Mutations in a nanobody designed against an XRE family protein

The starting design was a 126-residue nanobody that sat with its CDR2 and CDR3 loops against helices and adjoining loops of a putative XRE family transcriptional regulator from Actinomycetes. All structures and effects described here came from computation, not from experiment.

Target: MAPPGIGRLIRLARQRRGLSQYQVADALASCSGNHCVDRNRVARWERGGRVPDPYWRHWLGLVLELPRGRLDQAARISYAQRDYYGRIRR

Starting design: EVQLLESGGGLVQAGDSLRLSCAASGRTISDYKMGWFRQAPGKEREFVAAIIVKVGLTYYADSVKGRFTISRDNAKNTVYLQMNSLKPEDTAIYYCAAVNLRDGSESSEASSYDYWGQGTQVTVSS

The two are predicted to dock like this:
């Protein structure tokens, strides 16, 4: 079984806490003071459409109680999956 | 620099309730992740509960879920730990801790918190 990427990790952590994607986005914005995050961005992270950068991984770790090392490892997995698809495509 | 003062500890019987207070001064608690830790004799300091004050998100150790509630009162610059259904195993010195959100992490490790109170003793007799 392939290890899960960061999107699945985020979704599971959010669901374990009973939070909606909207609630996570609001908490991220409020805690960071950076309102460039909304529910759609959280949803895109969860679907694997984007990998949250180191800045957002800090705030995601805080809000979702996820170890930074787990987030960083899962991000590396997600980037590796994207590179595999890139090699398959011309 | 935030300063923390715990109160509300004491001697109670199993099944009783007790509420601890952590009054903060020097800084508003809204910029902090606040936590409660406890240390029983011969044991390492153990995470109990935490709150991201600004948004009210709370976290609990499995051993206290359903029995303990962390809360905040921003007007009093104070965090509380409501402890219900107390057991002898809850006997410990309880410490309030804080870390600024900019410096904080998800970690429940005591080392991830920068500011500490002096502690308040809770003793639960059978």
């Amino acid at each position: 079984m392939a290890p899960p990427g960061i999107g699945r990790l985020i979704r599971l952590a959010r669901q374990r806490r009973g939070l909606s994607q909207y609630q996570v986005a609001d908490a991220l914005a409020s805690c960071s003071g950076n309102h460039c995050v909304d529910r759609n961005r959280v949803a895109r992270w969860e679907r694997g459409g984007r990998v949250p950068d180191p800045y957002w991984r800090h705030w995601l770790g805080l809000v979702l109680e996820l170890p930074r090392g787990r987030l960083d490892q899962a991000a590396r997995i997600s980037y590796a999956q994207r590179d595999y698809y890139g090699r398959i495509r011309r | 620099e935030v300063q923390l003062l715990e109160s509300g500890g004491g001697l109670v019987q199993a099944g009783d309730s007790l509420r601890l207070s952590c009054a903060a001064s020097g800084r508003t608690i809204s910029d902090y992740k606040m936590g409660w830790f406890r240390q029983a004799p011969g044991k390492e300091r153990e995470f109990v509960a935490a709150i991201i004050v600004k948004v009210g998100l709370t976290y609990y150790a499995d051993s206290v879920k359903g029995r303990f509630t962390i809360s905040r009162d921003n007007a009093k610059n104070t965090v509380y730990l409501q402890m219900n259904s107390l057991k002898p195993e809850d006997t410990a010195i309880y410490y309030c801790a804080a870390v600024n959100l900019r410096d904080g992490s998800e970690s429940s490790e005591a080392s991830s918190y920068d500011y500490w109170g002096q502690g308040t003793q809770v003793t639960v007799s059978s």

Residues are numbered sequentially along each chain, without an antibody numbering scheme. In the binder's CDR2, Ile52 lay against target Leu62, Lys54 against Ser30, Val55 against Ala27 and Cys31, and Leu57 against Leu19. Binder Tyr59 contacted target Arg17 and Glu65 and hydrogen-bonded to the backbone of Leu62 and Val63. In CDR3, Leu101 met a hydrophobic patch formed by target Cys31, Trp59 and Leu62, while Glu106 lay along the target's Glu65–Leu66–Pro67 loop. All mutations were made in the binder.

With Ile52Phe, Ser105Gln and Glu106Ile, predicted binding went down. Ile52 and Glu106 had supported the interface at target Leu62 and the Glu65–Pro67 loop, whereas Ser105 had only grazed Leu62. The variant could not be placed reliably on the target, and this design alone could not separate the three effects.

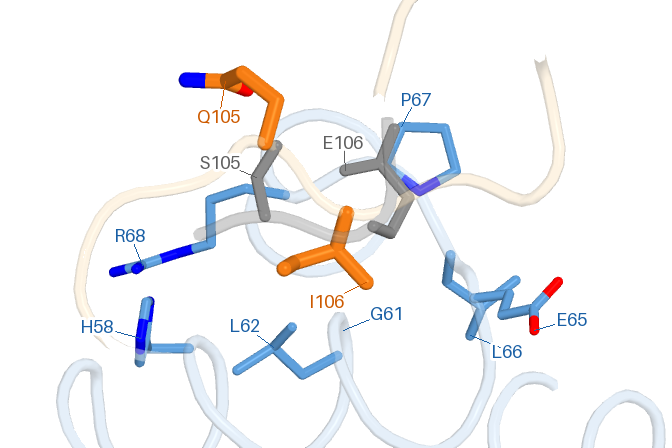
Glu106Ile and Ser105Gln near target Leu62, Glu65, Leu66 and Pro67, with old side chains in gray, new ones in orange and target residues in blue. Here and below, any dashes link polar atoms that lie close in one sampled model; the text goes by what most predictions agree on, which may be fewer bonds.

Leu101Gly with Glu106Tyr was evaluated next, and the prediction was unfavorable. No dependable binding mode emerged. Glycine removed the side chain that had covered target Cys31, Trp59 and Leu62, a plausible cost, although the tyrosine's share was unknown.

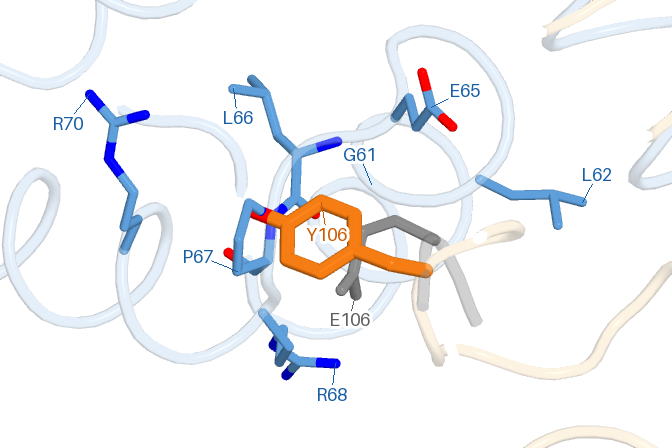
Glu106Tyr beside target Glu65, Leu66 and Pro67, with the variant overlaid on the earlier design's pose.

Ile52Phe alone was expected to lower affinity. The contact with target Leu62 gave way to an uncertain placement, suggesting that a rigid aromatic ring fitted poorly where isoleucine had sat. This mutation could have sufficed to explain the first design's result.

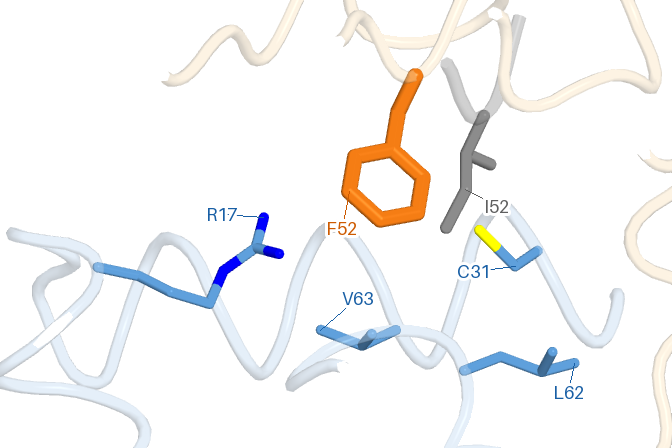
Ile52Phe among target Arg17, Cys31, Leu62 and Val63.

Judged against the starting design, Leu101Ala had a looser predicted hold, and its position on the target was unresolved. A methyl group was probably too small to cover target Cys31, Trp59 and Leu62 as leucine had.

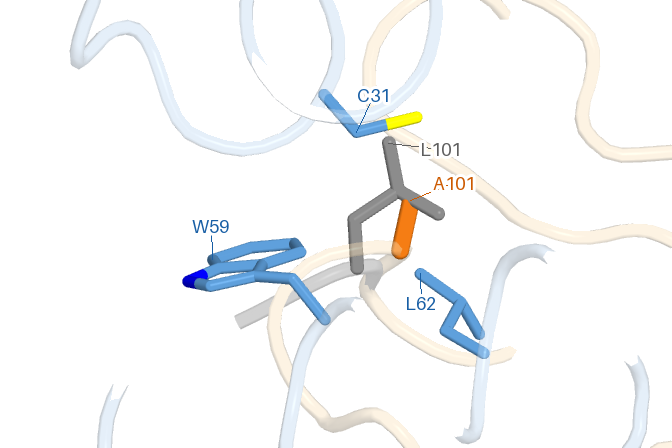
Leu101Ala near target Cys31, Trp59 and Leu62, with the variant superimposed on the earlier design's pose.

When Arg102Leu was introduced, predicted binding weakened, again without a reliable complex. Arg102 had made only glancing contact with target His58 and Trp59, so its contacts did not explain the loss.

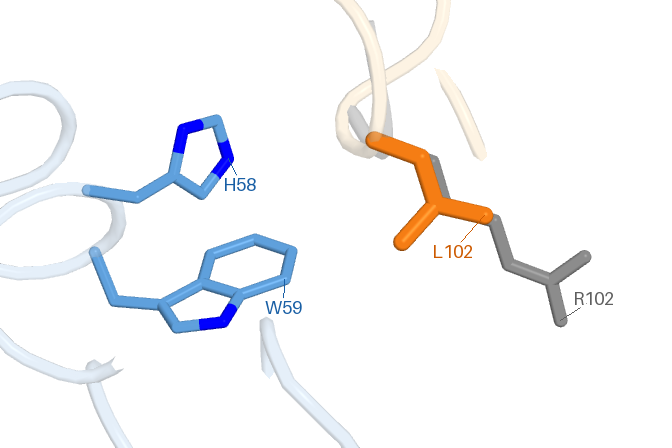
Arg102Leu beside target His58 and Trp59.

Making Gly104Phe and Ser105Asp lowered computed binding and left the docking uncertain. Both original residues had been marginal, Gly104 near target His58 and Leu62, and Ser105 near Leu62. Replacing glycine may have restricted the CDR3 backbone, or aspartate may have been repelled by target Glu65.

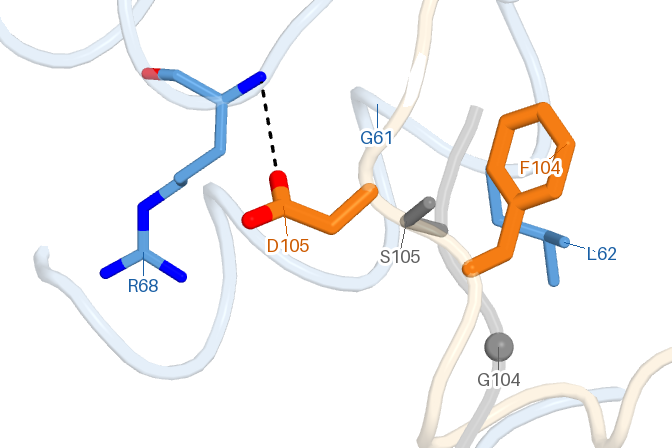
Gly104Phe and Ser105Asp near target Gly61, Leu62 and Arg68.

For Glu106Tyr with Ser107Ala, the prediction was favorable. Tyr106 kept the contacts with target Glu65, Leu66 and Pro67 while removing a negative charge from beside Glu65. Ser107 had lacked a steady contact, but the backbones of Ala107 and Ser108 now hydrogen-bonded to Glu65. Binder Lys33, in CDR1, gained a salt bridge to Glu65 and a contact with Leu62, although Leu57 left target Leu19. Relief of charge repulsion may have helped, but neither mutation was tested alone. This became the best design so far.

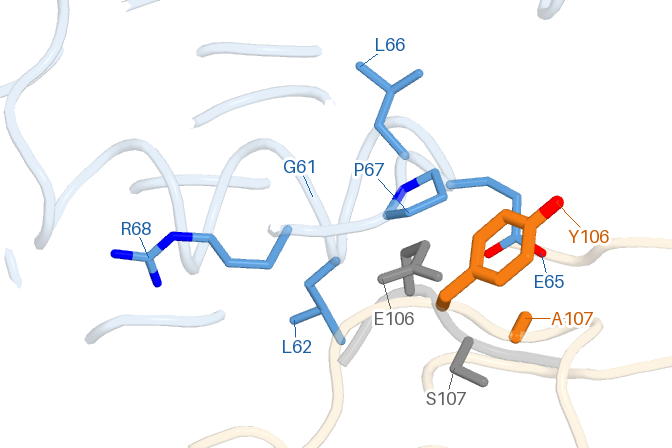
Glu106Tyr and Ser107Ala alongside target Leu62, Glu65, Leu66 and Pro67.

Lys54Arg, Ser105Val and Tyr106Pro together were expected to lower affinity sharply, and no credible pose was found. Lys54 and Ser105 had been peripheral, whereas Tyr106 had covered the target's Glu65–Pro67 loop. Proline could have distorted CDR3 as well as removing that surface, though its effect was not isolated.

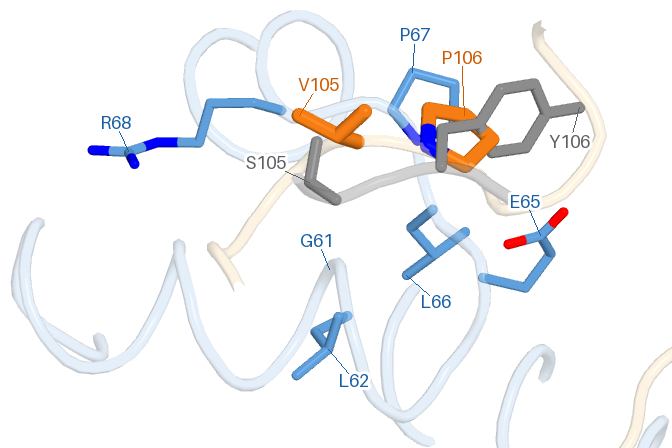
Tyr106Pro and Ser105Val near target Leu62, Glu65, Leu66 and Pro67, with the variant laid over the earlier design's pose.

Against the best design so far, the Thr58Phe, Tyr59Gln and Arg102Gln variant was predicted to hold more loosely. Phe58 gained a backbone hydrogen bond to target Arg17, and Gln102 preserved the arginine's backbone bond to His58 and contact with Trp59. Gln59 still met Glu65 but lost the tyrosine's Arg17 contact and its bonds to Leu62 and Val63. Binder Ser108 also lost its bond to Glu65. Which loss mattered was unclear.

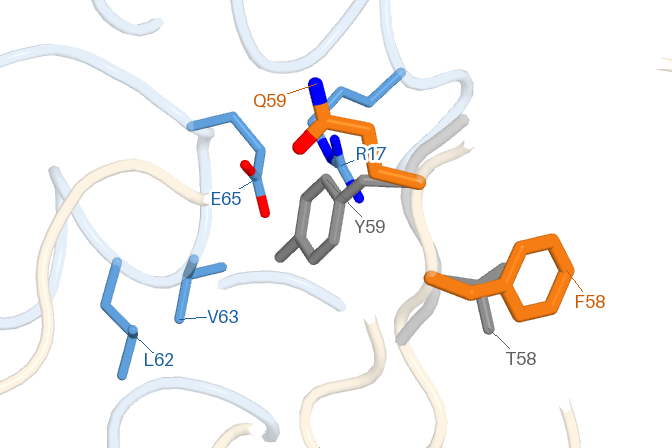
Tyr59Gln and Thr58Phe near target Arg17, Leu62, Val63 and Glu65.

Introducing Lys33Arg and Ser108Asn weakened modelled binding. Arginine kept the positive charge but not the salt bridge to target Glu65, and it only brushed Leu62. The backbone bonds from binder positions 107 and 108 to Glu65 also disappeared, suggesting that the larger side chains disturbed this polar network.

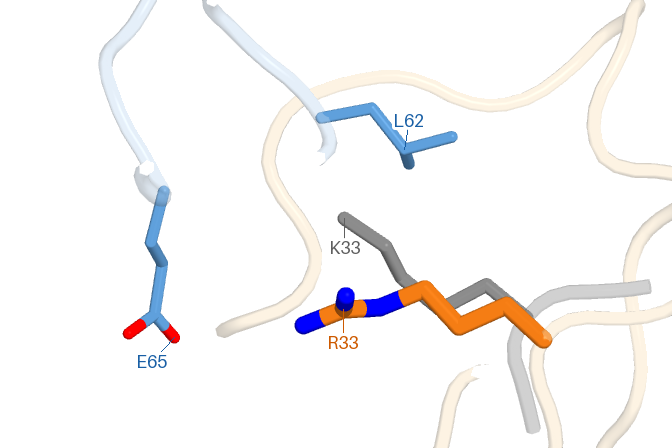
Lys33Arg near target Leu62 and Glu65.

With Leu101Ile, predicted binding went up. In the preceding best design, Leu101 had contacted target Trp59 and Leu62 and made a backbone hydrogen bond to His58, but no longer reached Cys31. Isoleucine kept those interactions and recovered Cys31, while binder Arg102 gained a hydrogen bond to the backbone of target Ser32. Branching closer to the backbone apparently suited the patch, enough to outweigh the loss of the Lys33 salt bridge. The mutation was carried forward.

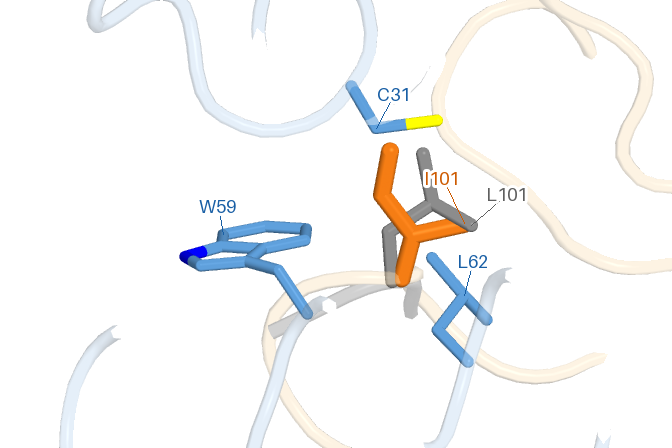
Leu101Ile against target Cys31, Trp59 and Leu62.

Lys33Ile with Asp103Tyr received an unfavorable prediction. Ile33 still contacted target Leu62, and Tyr103, like aspartate, scarcely met His58. The losses lay elsewhere: binder Ile101 left Leu62, and Arg102 lost both Ser32 and Trp59. This suggested an indirect shift of CDR3.

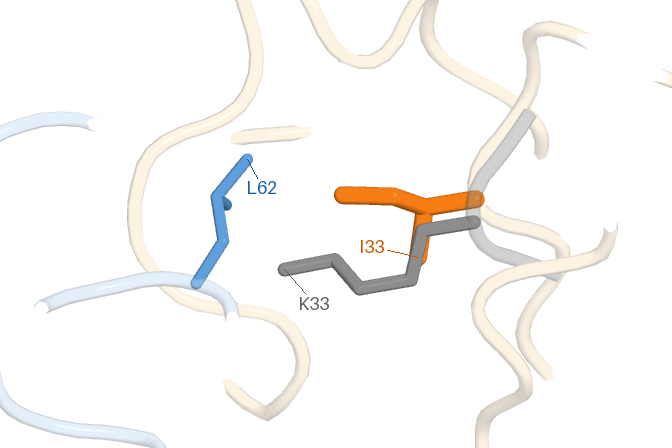
Lys33Ile beside target Leu62.

Tyr59His, Asp103Glu and Tyr106Leu together were expected to raise affinity. His59 retained only the contact with target Glu65, giving up Arg17 and the tyrosine's hydrogen bonds, while binder Thr58 gained a backbone bond to Arg17. Glu103 remained marginal at target His58, and Leu106 covered Glu65, Leu66 and Pro67 as tyrosine had. The contacts did not identify the source of the gain, but neither tyrosine appeared essential. All three mutations were kept.

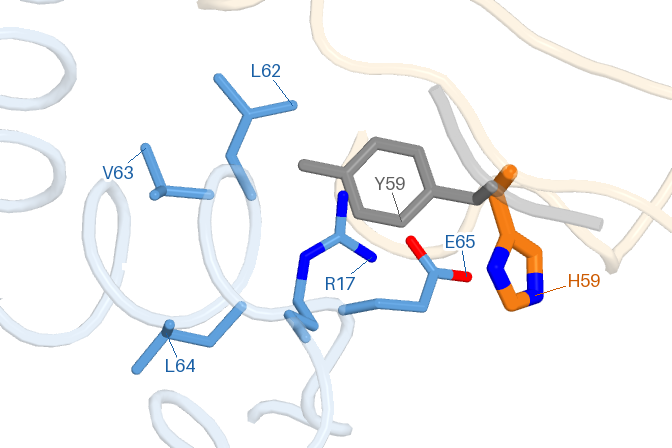
Tyr59His near target Arg17, Leu62, Val63 and Glu65.

Relative to this new best design, Thr58Glu had a looser computed hold. The backbone bond to target Arg17 survived, but glutamate formed no salt bridge with it. Binder Leu106 lost all its contacts with the Glu65–Pro67 loop, a distant change that may have accounted for the decline.

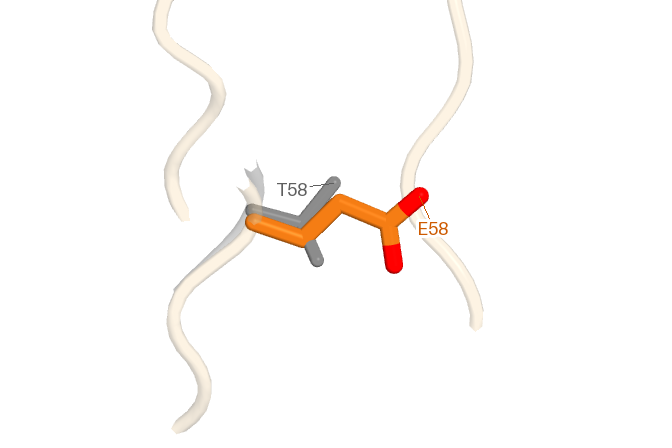
Thr58Glu, with no target residue close enough to be drawn.

When Val55Ile and Glu103Asp were introduced, predicted binding weakened. Ile55 met the same target residues as valine, Ala27 and Cys31, so its extra carbon found no new partner. Position 103 stayed at the fringe of His58, and binder Lys33 lost Leu62. These small changes did not single out either mutation.

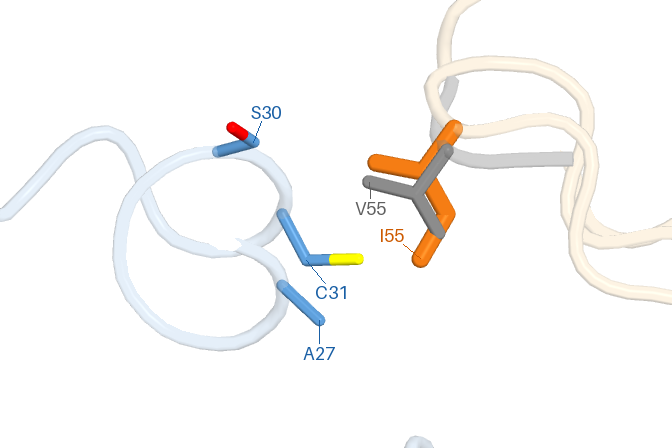
Val55Ile beside target Ala27, Ser30 and Cys31.

Combining Ile101Thr, Leu106Ala and Ser108Gly brought predicted binding down. Thr101 kept target Leu62 and the backbone bond to His58 but lost Cys31 and Trp59. Ala106 touched Gly61 in place of the Glu65–Pro67 loop, position 108 stayed marginal, and binder Ala107 lost its bond to Glu65. Reduced hydrophobic coverage at two sites was the likely cause.

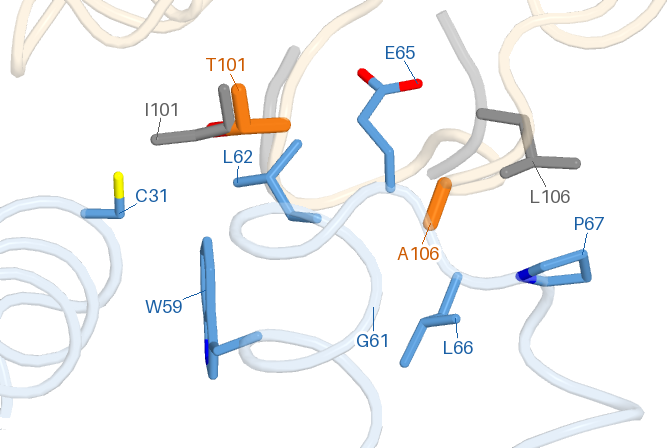
Ile101Thr and Leu106Ala with target Cys31, Trp59, Leu62 and the Glu65–Pro67 loop.

The computed effect of Thr58Ser, Arg102Tyr and Leu106Gly was unfavorable. Ser58 lost target Arg17, Tyr102 kept Trp59 but lost the bond to Ser32, and Gly106 merely skimmed the loop that leucine had covered. Binder Ile101 also lost Cys31, and Ala107 its bond to Glu65. New contacts from Val55 to target Ser30 and from Ala107 to Pro67 evidently did not compensate.

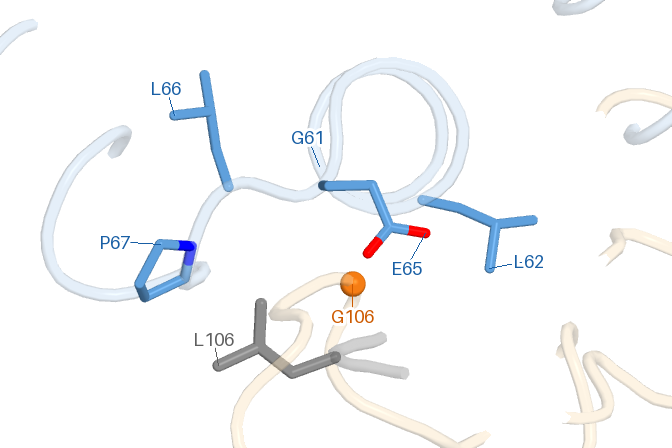
Leu106Gly near target Gly61, Leu62, Glu65, Leu66 and Pro67.

Lys54Thr was expected to lower affinity. Both side chains only grazed target Ser30 and Cys31, but binder Leu106 moved from the Glu65–Pro67 loop to His58 and Leu62, and Ser108 gained a hydrogen bond to Glu65. As with Thr58Glu, a CDR2 mutation appeared to dislodge Leu106, for reasons the local contacts did not reveal.

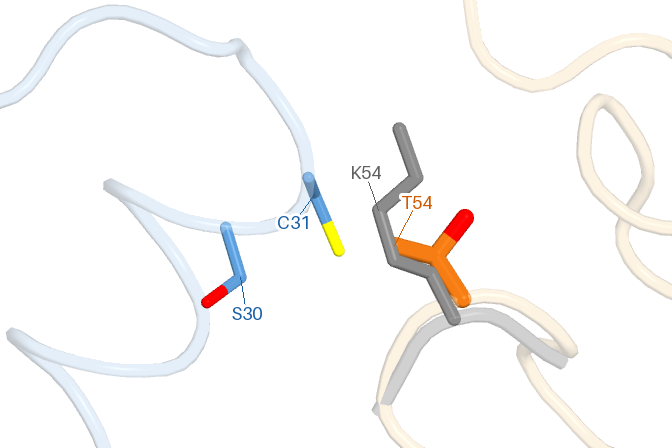
Lys54Thr beside target Ser30 and Cys31.

Judged against the best design so far, the reversion Ile101Leu had a far looser predicted hold. Leucine kept target Trp59, Leu62 and the backbone bond to His58 but lost Cys31. This mirrored the earlier gain and supported the inference that side-chain shape mattered here, since the two residues are isomers.

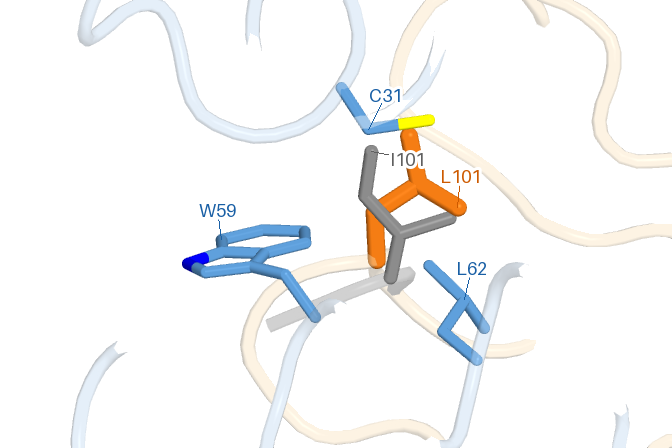
Ile101Leu against target Cys31, Trp59 and Leu62.

The best design overall carried Tyr59His, Leu101Ile, Asp103Glu, Glu106Leu and Ser107Ala. It was predicted to bind far better than the starting design, and its interface was modelled with confidence.

Final design: EVQLLESGGGLVQAGDSLRLSCAASGRTISDYKMGWFRQAPGKEREFVAAIIVKVGLTHYADSVKGRFTISRDNAKNTVYLQMNSLKPEDTAIYYCAAVNIREGSLASEASSYDYWGQGTQVTVSS

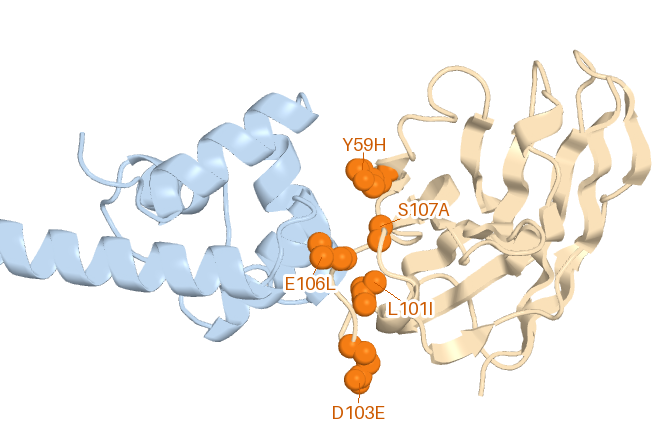
The final complex, with the target in pale blue, the binder in pale orange and side chains differing from the start as orange spheres.

The predictions favored a binder that covered two parts of this target. The Cys31, Trp59 and Leu62 patch called for a bulky aliphatic residue at binder position 101, with isoleucine preferred to leucine, the best-supported single change. The Glu65–Pro67 loop was best served by a sizeable uncharged residue at 106, leucine or tyrosine, beside Ala107 with its backbone bond to Glu65. Support came from binder Lys33 and Ile52 at target Leu62, Val55 at Ala27 and Cys31, His59 at Glu65, the Thr58 backbone at Arg17, and Arg102 at Ser32 and Trp59.

Single mutations argued against phenylalanine at binder position 52, threonine at 54, glutamate at 58, alanine at 101 and leucine at 102. Glycine or threonine at 101 and glycine, alanine or proline at 106 also appeared unfavorable, though only in combinations. The predictions further favored retaining Lys54 and Arg102 even where their contacts looked slight, since replacing either was enough to weaken computed binding.